Engineer: The target is a nucleotidyltransferase family protein from Desulfovibrionaceae.

Target sequence: MINDGIAERHKKTLFKILADCPKVKQVILFGSRAMGSYTTQSDIDIALVGDELTLTDQTKILDAIEQTNIPQKVDIVLCRTISSDELLNHIEEFGVEWDVFVGVRG

Starting binder: QAARPRRFRSAAEWLERLARLLRALASGDGSWGASFRADLEDFVQDFAQLYLIFKLEFRRQKRQGASPRVARSLLLLSIAAYNRFLRLRRAFAQ

A model of the two together, with the target as the first chain:
């Protein structure tokens, strides 16, 4: 159970968009919502696990999210592209796997 | 102290390659080879990561009540990185 402050309807919308991309193997929430230090206006910071994910995939996902009613800015990083030790350490320390996404995908 | 991409030995090398990429994009006829497009994709991801690093550090400094000058600088750096990310992503999609 994750207390990330994201409305359940918006989380379901995100899962649907992400599940439409079979290259996405796991979703990791990070940033203030993963740390519990968020406000209602805080970004939704997401790292996507999937060795086959490309920038084209990321762009399509972001474009789909922009067509929704989700009020927060959604930032996406592809785990396979992360080269910054600082970002890796943050995700390792505070990142929260969205187990609900894994269950939805089956 | 910026987090530099590990594929380069120094920040200076990263800046040199970035400058070459930006000049090629500015002169561009859009017929770039696979090597150029791979470099472009890598730089898109570099700026995405810099943006996130600066944003996360800005939030940390604000939570800790640190110097407003440091927090403002981090915010400005995050905005600059994000704008570069968007421009490079648009170029890659073309």
């Amino acid at each position: 159970m994750i207390n990330d402050g994201i409305a359940e309807r918006h989380k379901k919308t995100l899962f649907k968009i992400l599940a439409d991309c079979p290259k996405v193997k796991q979703v990791i929430l990070f940033g203030s919502r993963a740390m519990g230090s968020y406000t209602t206006q805080s970004d939704i910071d997401i790292a996507l696990v999937g060795d086959e994910l490309t920038l084209t995939d990321q762009t399509k996902i972001l474009d789909a999210i922009e067509q929704t009613n989700i009020p927060q800015k959604v930032d996406i990083v592809l785990c396979r592209t992360i080269s910054s030790d600082e970002l890796l350490n943050h995700i390792e320390e505070f990142g929260v796997e969205w187990d609900v996404f894994v269950g939805v995908r089956g | 102290q910026a987090a530099r991409p590990r594929r380069f030995r120094s920040a200076a090398e990263w800046l040199e390659r970035l400058a070459r990429l930006l000049r090629a994009l500015a002169s561009g006829d859009g017929s770039w080879g696979a090597s150029f497009r791979a470099d472009l994709e890598d730089f898109v991801q570099d700026f995405a990561q810099l943006y996130l690093i600066f944003k996360l550090e800005f939030r940390r400094q604000k939570r800790q009540g640190a110097s407003p000058r440091v927090a403002r600088s981090l915010l400005l750096l995050s905005i600059a990185a994000y704008n570069r990310f968007l421009r490079l992503r648009r170029a890659f999609a073309q």

Analyst: Every structure and binding outcome here is a computed prediction, not a measurement.

Engineer: Would the binder edit R89A disrupt binding to the target?

Analyst: Yes, predicted binding is severely disrupted. Binder R89, on helix 3, rests against target L55. With alanine there, the complex has no reliable modelled arrangement, which suggests that a methyl group cannot replace the long side chain. The starting design remains the reference.

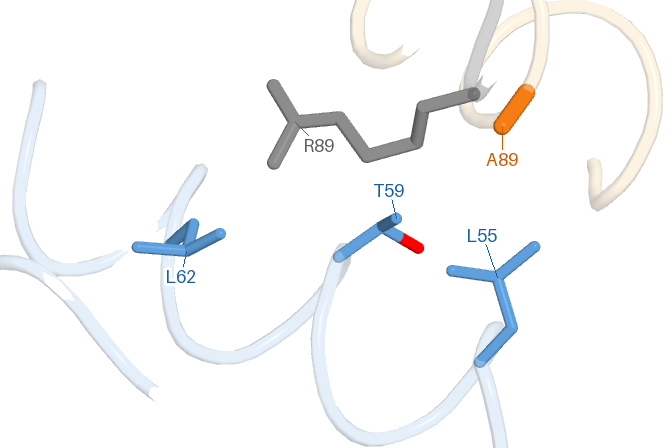
Binder edit R89A near target L55, T59 and L62, with the old side chain gray, the new one orange and target residues blue. Throughout, dashed lines are the polar contacts of just the one model drawn; the discussion ignores those that don't recur across predictions.

Engineer: Tell me plainly whether I53K+Y82Q helps or harms binding.

Analyst: It harms predicted binding badly. Binder I53, on helix 2, lies against target S84, and binder Y82, on helix 3, against target K73. The candidate cannot be placed with confidence. Both edits trade nonpolar packing surface for a flexible polar side chain, so either could be responsible.

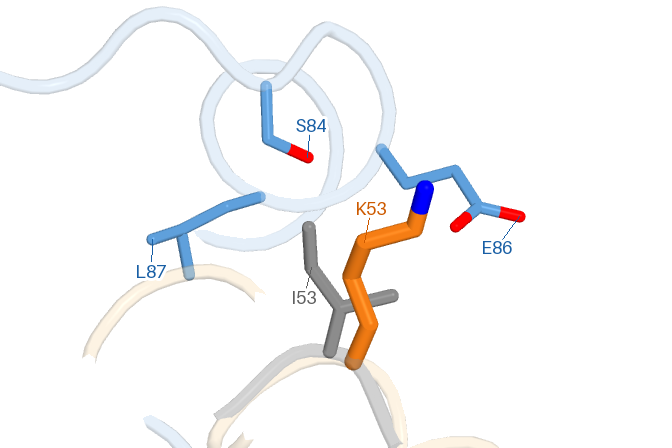
Binder edit I53K beside target S84, E86 and L87.

Engineer: Is Q49N+L56P an upgrade or a downgrade?

Analyst: A large predicted downgrade, with no dependable pose. On helix 2, binder Q49 hydrogen-bonds to the backbone of target T81, S83 and S84, while binder L56 meets target H90. Asparagine may be too short for those bonds, and proline tends to break helices, but their effects cannot be separated here.

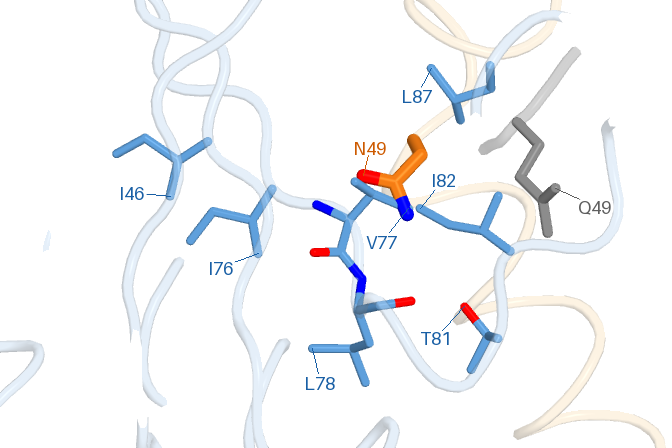
Binder edit Q49N, laid onto the reference pose, near target T81, I82 and L87.

Engineer: Does R63W+Y82E bind more tightly or more loosely than the reference?

Analyst: Far more loosely, by prediction. Binder R63, on helix 2, only grazes target M35 and S37, whereas binder Y82 leans on target K73. Glutamate removes that ring and might be repelled by nearby target D75. The candidate's placement is uncertain, though, and the bulky tryptophan could also contribute.

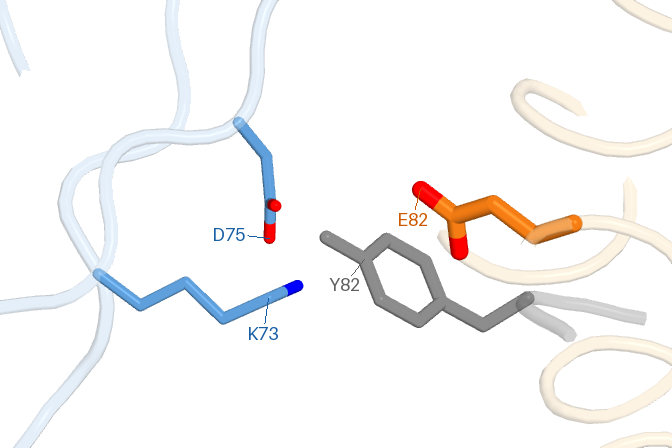
Binder edit Y82E, laid onto the reference pose, near target K73 and D75.

Engineer: If R89K were built, would it beat the reference?

Analyst: Probably not; it is predicted to fall far short. Lysine keeps the positive charge, yet no trustworthy pose emerges. I infer that charge alone is insufficient beside target L55, and that arginine's reach or flat guanidinium group matters.

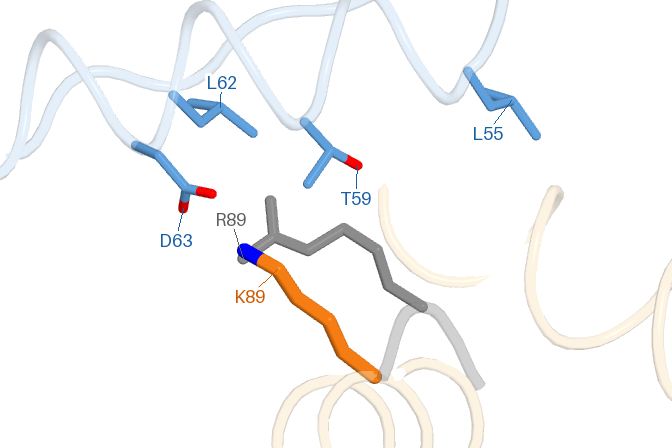
Binder edit R89K near target L55, T59, L62 and D63.

Engineer: What's the binding verdict on L56V+F92M?

Analyst: Unfavorable: much weaker predicted binding, with the docking unresolved. Binder L56 touches target H90, and binder F92, on helix 3, helps cover target L55. Both replacements stay hydrophobic, but valine is shorter and methionine lacks the ring, so shape probably matters in at least one place.

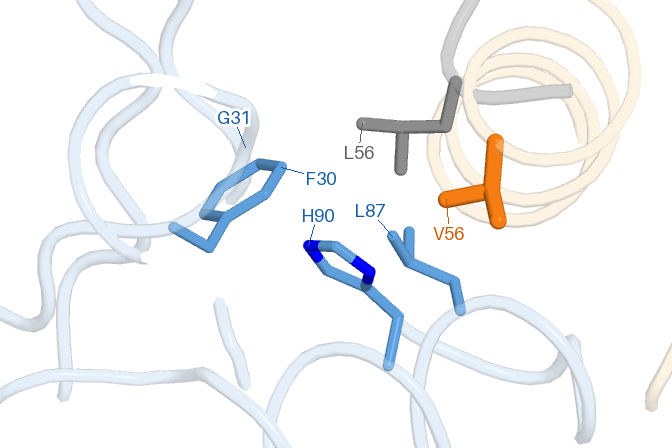
Binder edit L56V, laid onto the reference pose, near target F30, L87 and H90.

Engineer: Would E57R disrupt binding?

Analyst: No, it greatly enhances predicted binding. Binder E57, on helix 2, has no steady partner, while arginine lies against target E86 and forms a salt bridge with it. The charge reversal plausibly turns repulsion into attraction. The binder's N-terminal loop also engages: A3 meets target S83, and R4 touches target T81 and makes a backbone-to-backbone hydrogen bond with target I82. This candidate becomes the reference.

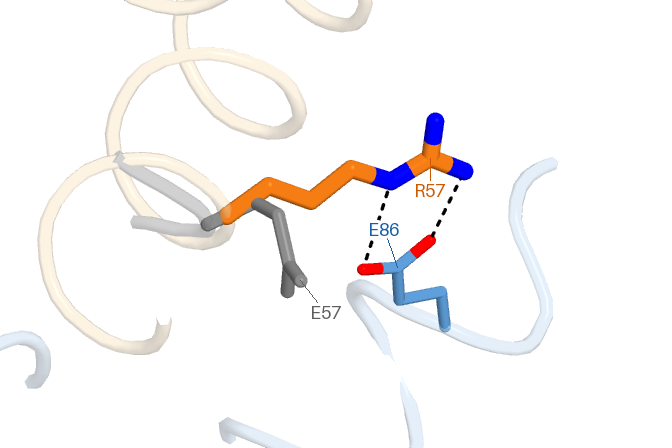
Binder edit E57R beside target E86.

Engineer: Does R89H help or harm binding?

Analyst: It does heavy harm in the prediction. Binder R89 still rests on target L55 in the reference, and histidine leaves the complex without a convincing arrangement. Its shorter, mostly neutral side chain apparently cannot stand in for arginine either.

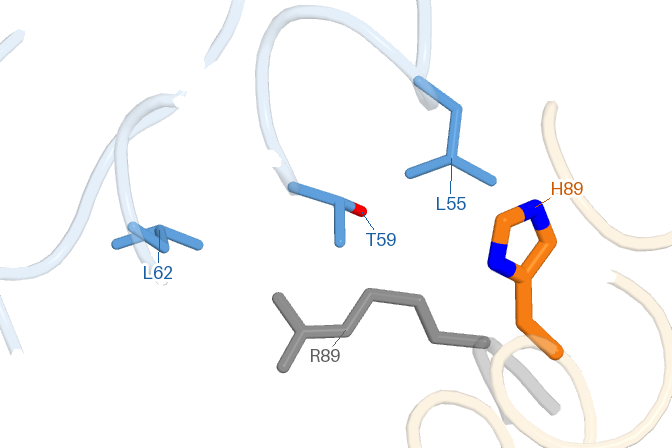
Binder edit R89H, laid onto the reference pose, near target L55, T59 and L62.

Engineer: For binding, is A34P+L86R an upgrade or a downgrade?

Analyst: A predicted upgrade. Neither binder position 34, on helix 2, nor 86, on helix 3, holds a steady target contact before or after, so the contacts don't explain the gain. Both edits join E57R in the reference.

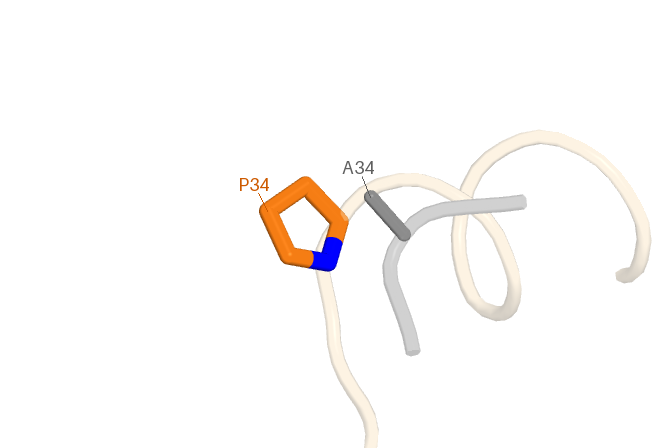
Binder edit A34P, with no target residue close enough to be drawn.

Engineer: Does L52I+R63I bind more tightly or more loosely than that reference?

Analyst: Much more loosely, as modelled, and without a settled pose. Binder L52, on helix 2, sits on hydrophobic target F30 and V77, while binder R63 merely brushes the target. Isoleucine branches nearer the backbone and may fit that patch poorly, although losing R63 could matter too.

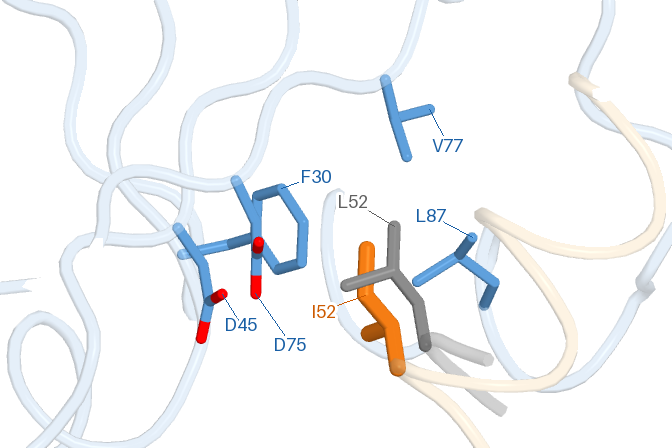
Binder edit L52I near target F30, V77 and L87.

Engineer: Assuming V44A+R89A were built, would it beat the reference?

Analyst: Probably not; its computed binding is far weaker. Binder V44, on helix 2, and R89 both touch target L55, as do both alanines, presumably with less surface. Binder E41 and Q45 gain contacts, but binder R4 lets go of target T81 and I82, and binder Y51 loses its hydrogen bond to target D43.

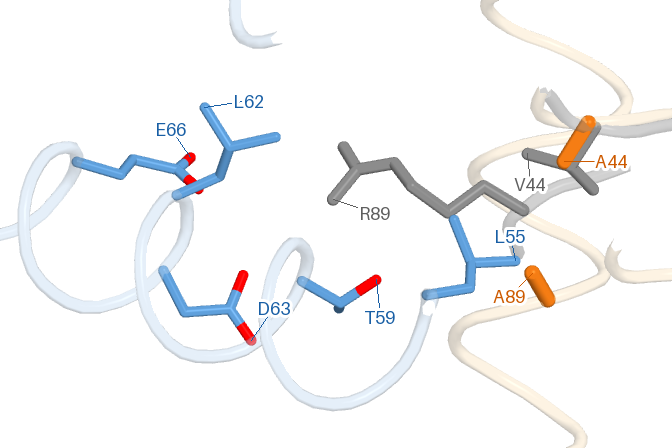
Binder edits V44A+R89A near target L55, T59 and L62.

Engineer: What's the verdict on V44I+R57F?

Analyst: Strongly unfavorable in the prediction, with no credible placement. Phenylalanine cannot reproduce the salt bridge from binder R57 to target E86, and isoleucine adds bulk against target L55. Losing the charge is a plausible cause, but crowding cannot be excluded.

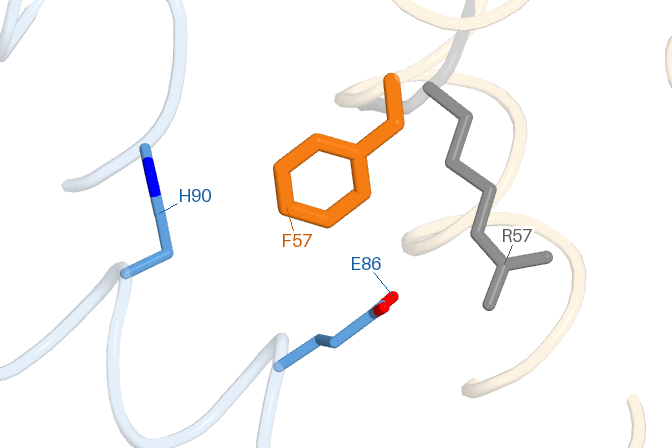
Binder edit R57F near target E86 and H90.

Engineer: Would Q1F+R60Y disrupt binding?

Analyst: Yes, modelled binding drops sharply and the pose becomes uncertain. Binder Q1, at the loop's tip, only skims target C79, L88 and E92. Binder R60, on helix 2, forms another salt bridge to target E86, which tyrosine cannot make. That may be the greater loss, though neither edit appears alone.

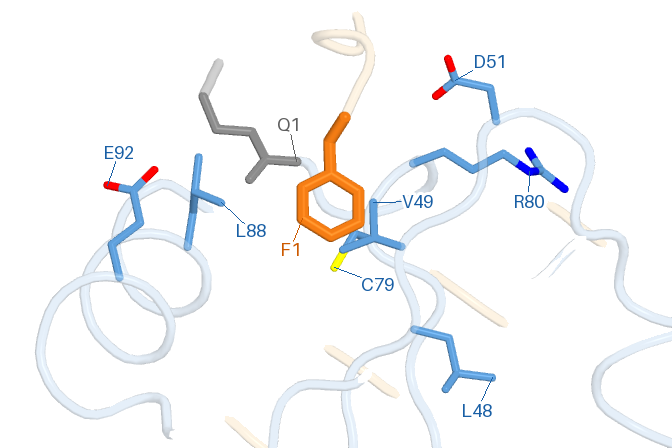
Binder edit Q1F, laid onto the reference pose, near target C79, L88 and E92.

Engineer: Tell me plainly whether Q49K+R89L helps or harms.

Analyst: It harms predicted binding greatly, leaving no reliable pose. Binder Q49 hydrogen-bonds to target S83 and S84, and its amide can both donate and accept, whereas lysine only donates. Leucine might seem suited to target L55, but it displaces binder R89, already sensitive to replacement. Either edit could be at fault.

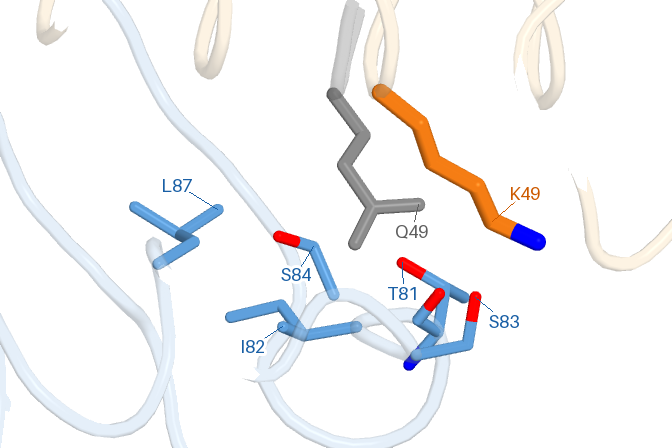
Binder edit Q49K near target I82, S83, S84 and L87.

Engineer: Is A2K+Q45Y an upgrade or a downgrade?

Analyst: An upgrade, by prediction. Binder Q45, on helix 2, hydrogen-bonds to target Q58 and touches target T81. Tyrosine gives up the Q58 bond but spreads across target L55, L78 and T81, hydrogen-bonding to target R80 and the L55 backbone. Binder loop position 2 just grazes target L88 either way. The ring and hydroxyl seem suited to this partly hydrophobic site, but the gain belongs to the pair, and both enter the reference.

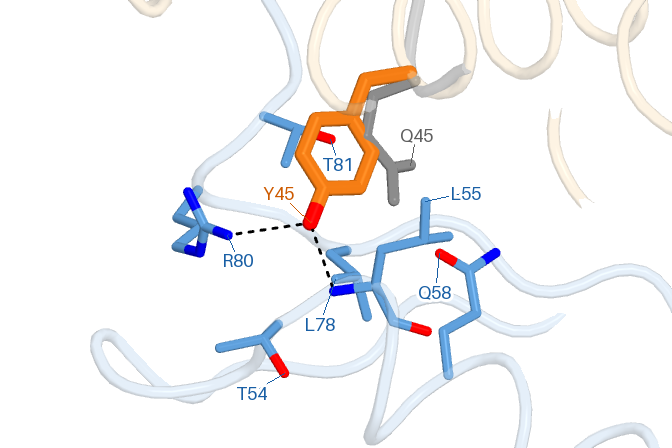
Binder edit Q45Y among target L55, Q58, L78, R80 and T81.

Engineer: Does Q49T+A93N bind more tightly or more loosely than the reference?

Analyst: More loosely, as computed. The shorter threonine hardly reaches target residues 81 to 84 and loses glutamine's hydrogen bonds. Binder N93, on helix 3, gains a hydrogen bond to target T59 where alanine has no steady contact, apparently without compensating. Binder Y45 also loses target L78, and binder Y51 its bond to target D43.

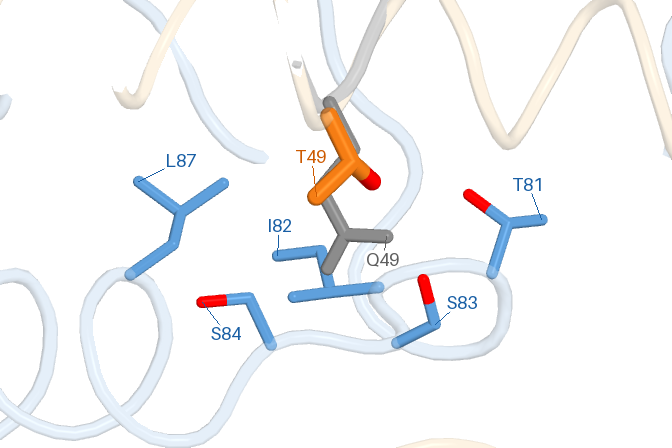
Binder edit Q49T near target T81, I82, S83 and S84.

Engineer: If V44A+R89A were built on the current reference, would it come out ahead?

Analyst: Probably not; it is again expected to fall far short. Both alanines touch target L55, but binder position 89 no longer reaches target L62. Binder R86 picks up that contact, while binder R4 swaps target S83 for R80 and binder Y51 loses its bond to target D43. Even with binder Y45 present, this patch seems to need larger side chains.

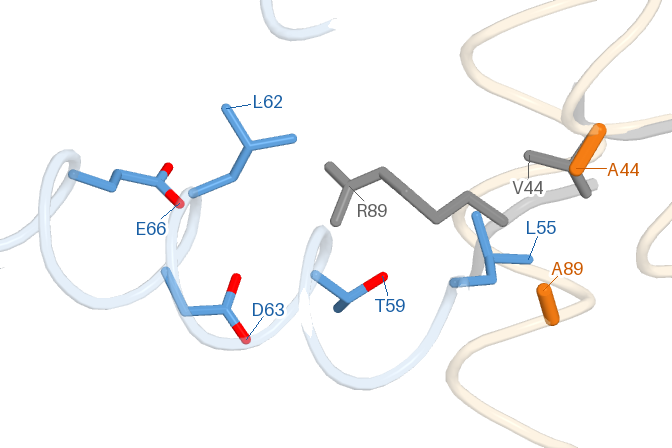
Binder edits V44A+R89A near target L55, L62, D63 and E66.

Engineer: What's the binding verdict on R60E+R86Q?

Analyst: Unfavorable: far weaker predicted binding. Binder position 60 loses its salt bridge to target E86 and only brushes target M35, plausibly because the two acids repel. Binder position 86 stays marginal, grazing target T59 instead of E66, though its edit may contribute. Some binder loop contacts vanish, and gains such as a salt bridge from binder R90 to target D63 do not rescue the candidate.

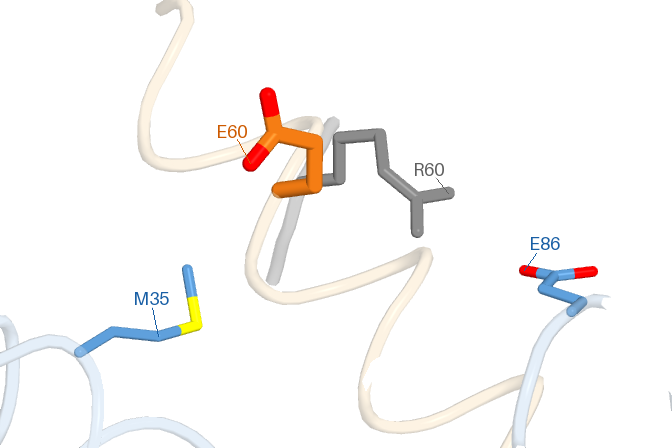
Binder edit R60E near target M35 and E86.

Engineer: Which design is best overall?

Analyst: The one carrying A2K+A34P+Q45Y+E57R+L86R. It is predicted to bind far better than the start, with a confidently modelled interface.

Its sequence: QKARPRRFRSAAEWLERLARLLRALASGDGSWGPSFRADLEDFVYDFAQLYLIFKLRFRRQKRQGASPRVARSLLLLSIAAYNRFRRLRRAFAQ

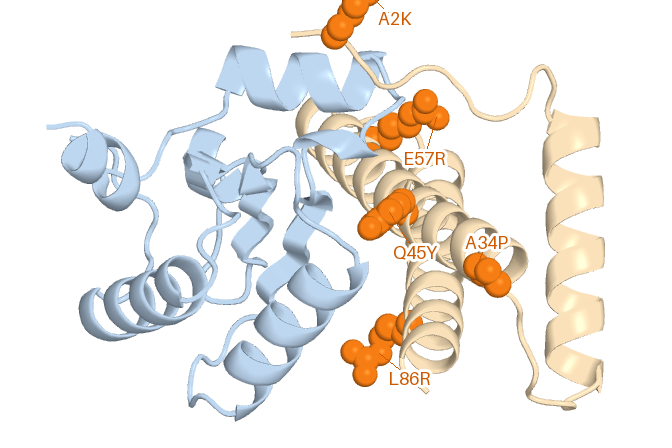
The whole final complex, with the target pale blue, the binder pale orange and side chains that differ from the start as orange spheres.

Engineer: What does this target want from a binder?

Analyst: The predictions favor positive charge along helix 2 facing the target's acids: binder R57 and R60 at target E86, binder K55 at target D43, D45 and D75, and binder R59 at target D45. Binder Y51 adds hydrogen bonds nearby. Among these, only R57 has its benefit isolated by a single edit.

Around target L55, they favor broad packing from binder V44, Y45, R89 and F92, with binder E41 pairing with target R80. They also favor glutamine at binder 49 to reach the backbone of target S83 and S84, and leucines at binder 52 and 56 against target F30, V77 and H90.

The clearest thing to avoid is replacing binder R89, even with lysine. On the less direct evidence of paired edits, the predictions also discourage shortening or charging binder 49, reshaping those leucines, and removing binder Y82 or the positive charges facing target E86.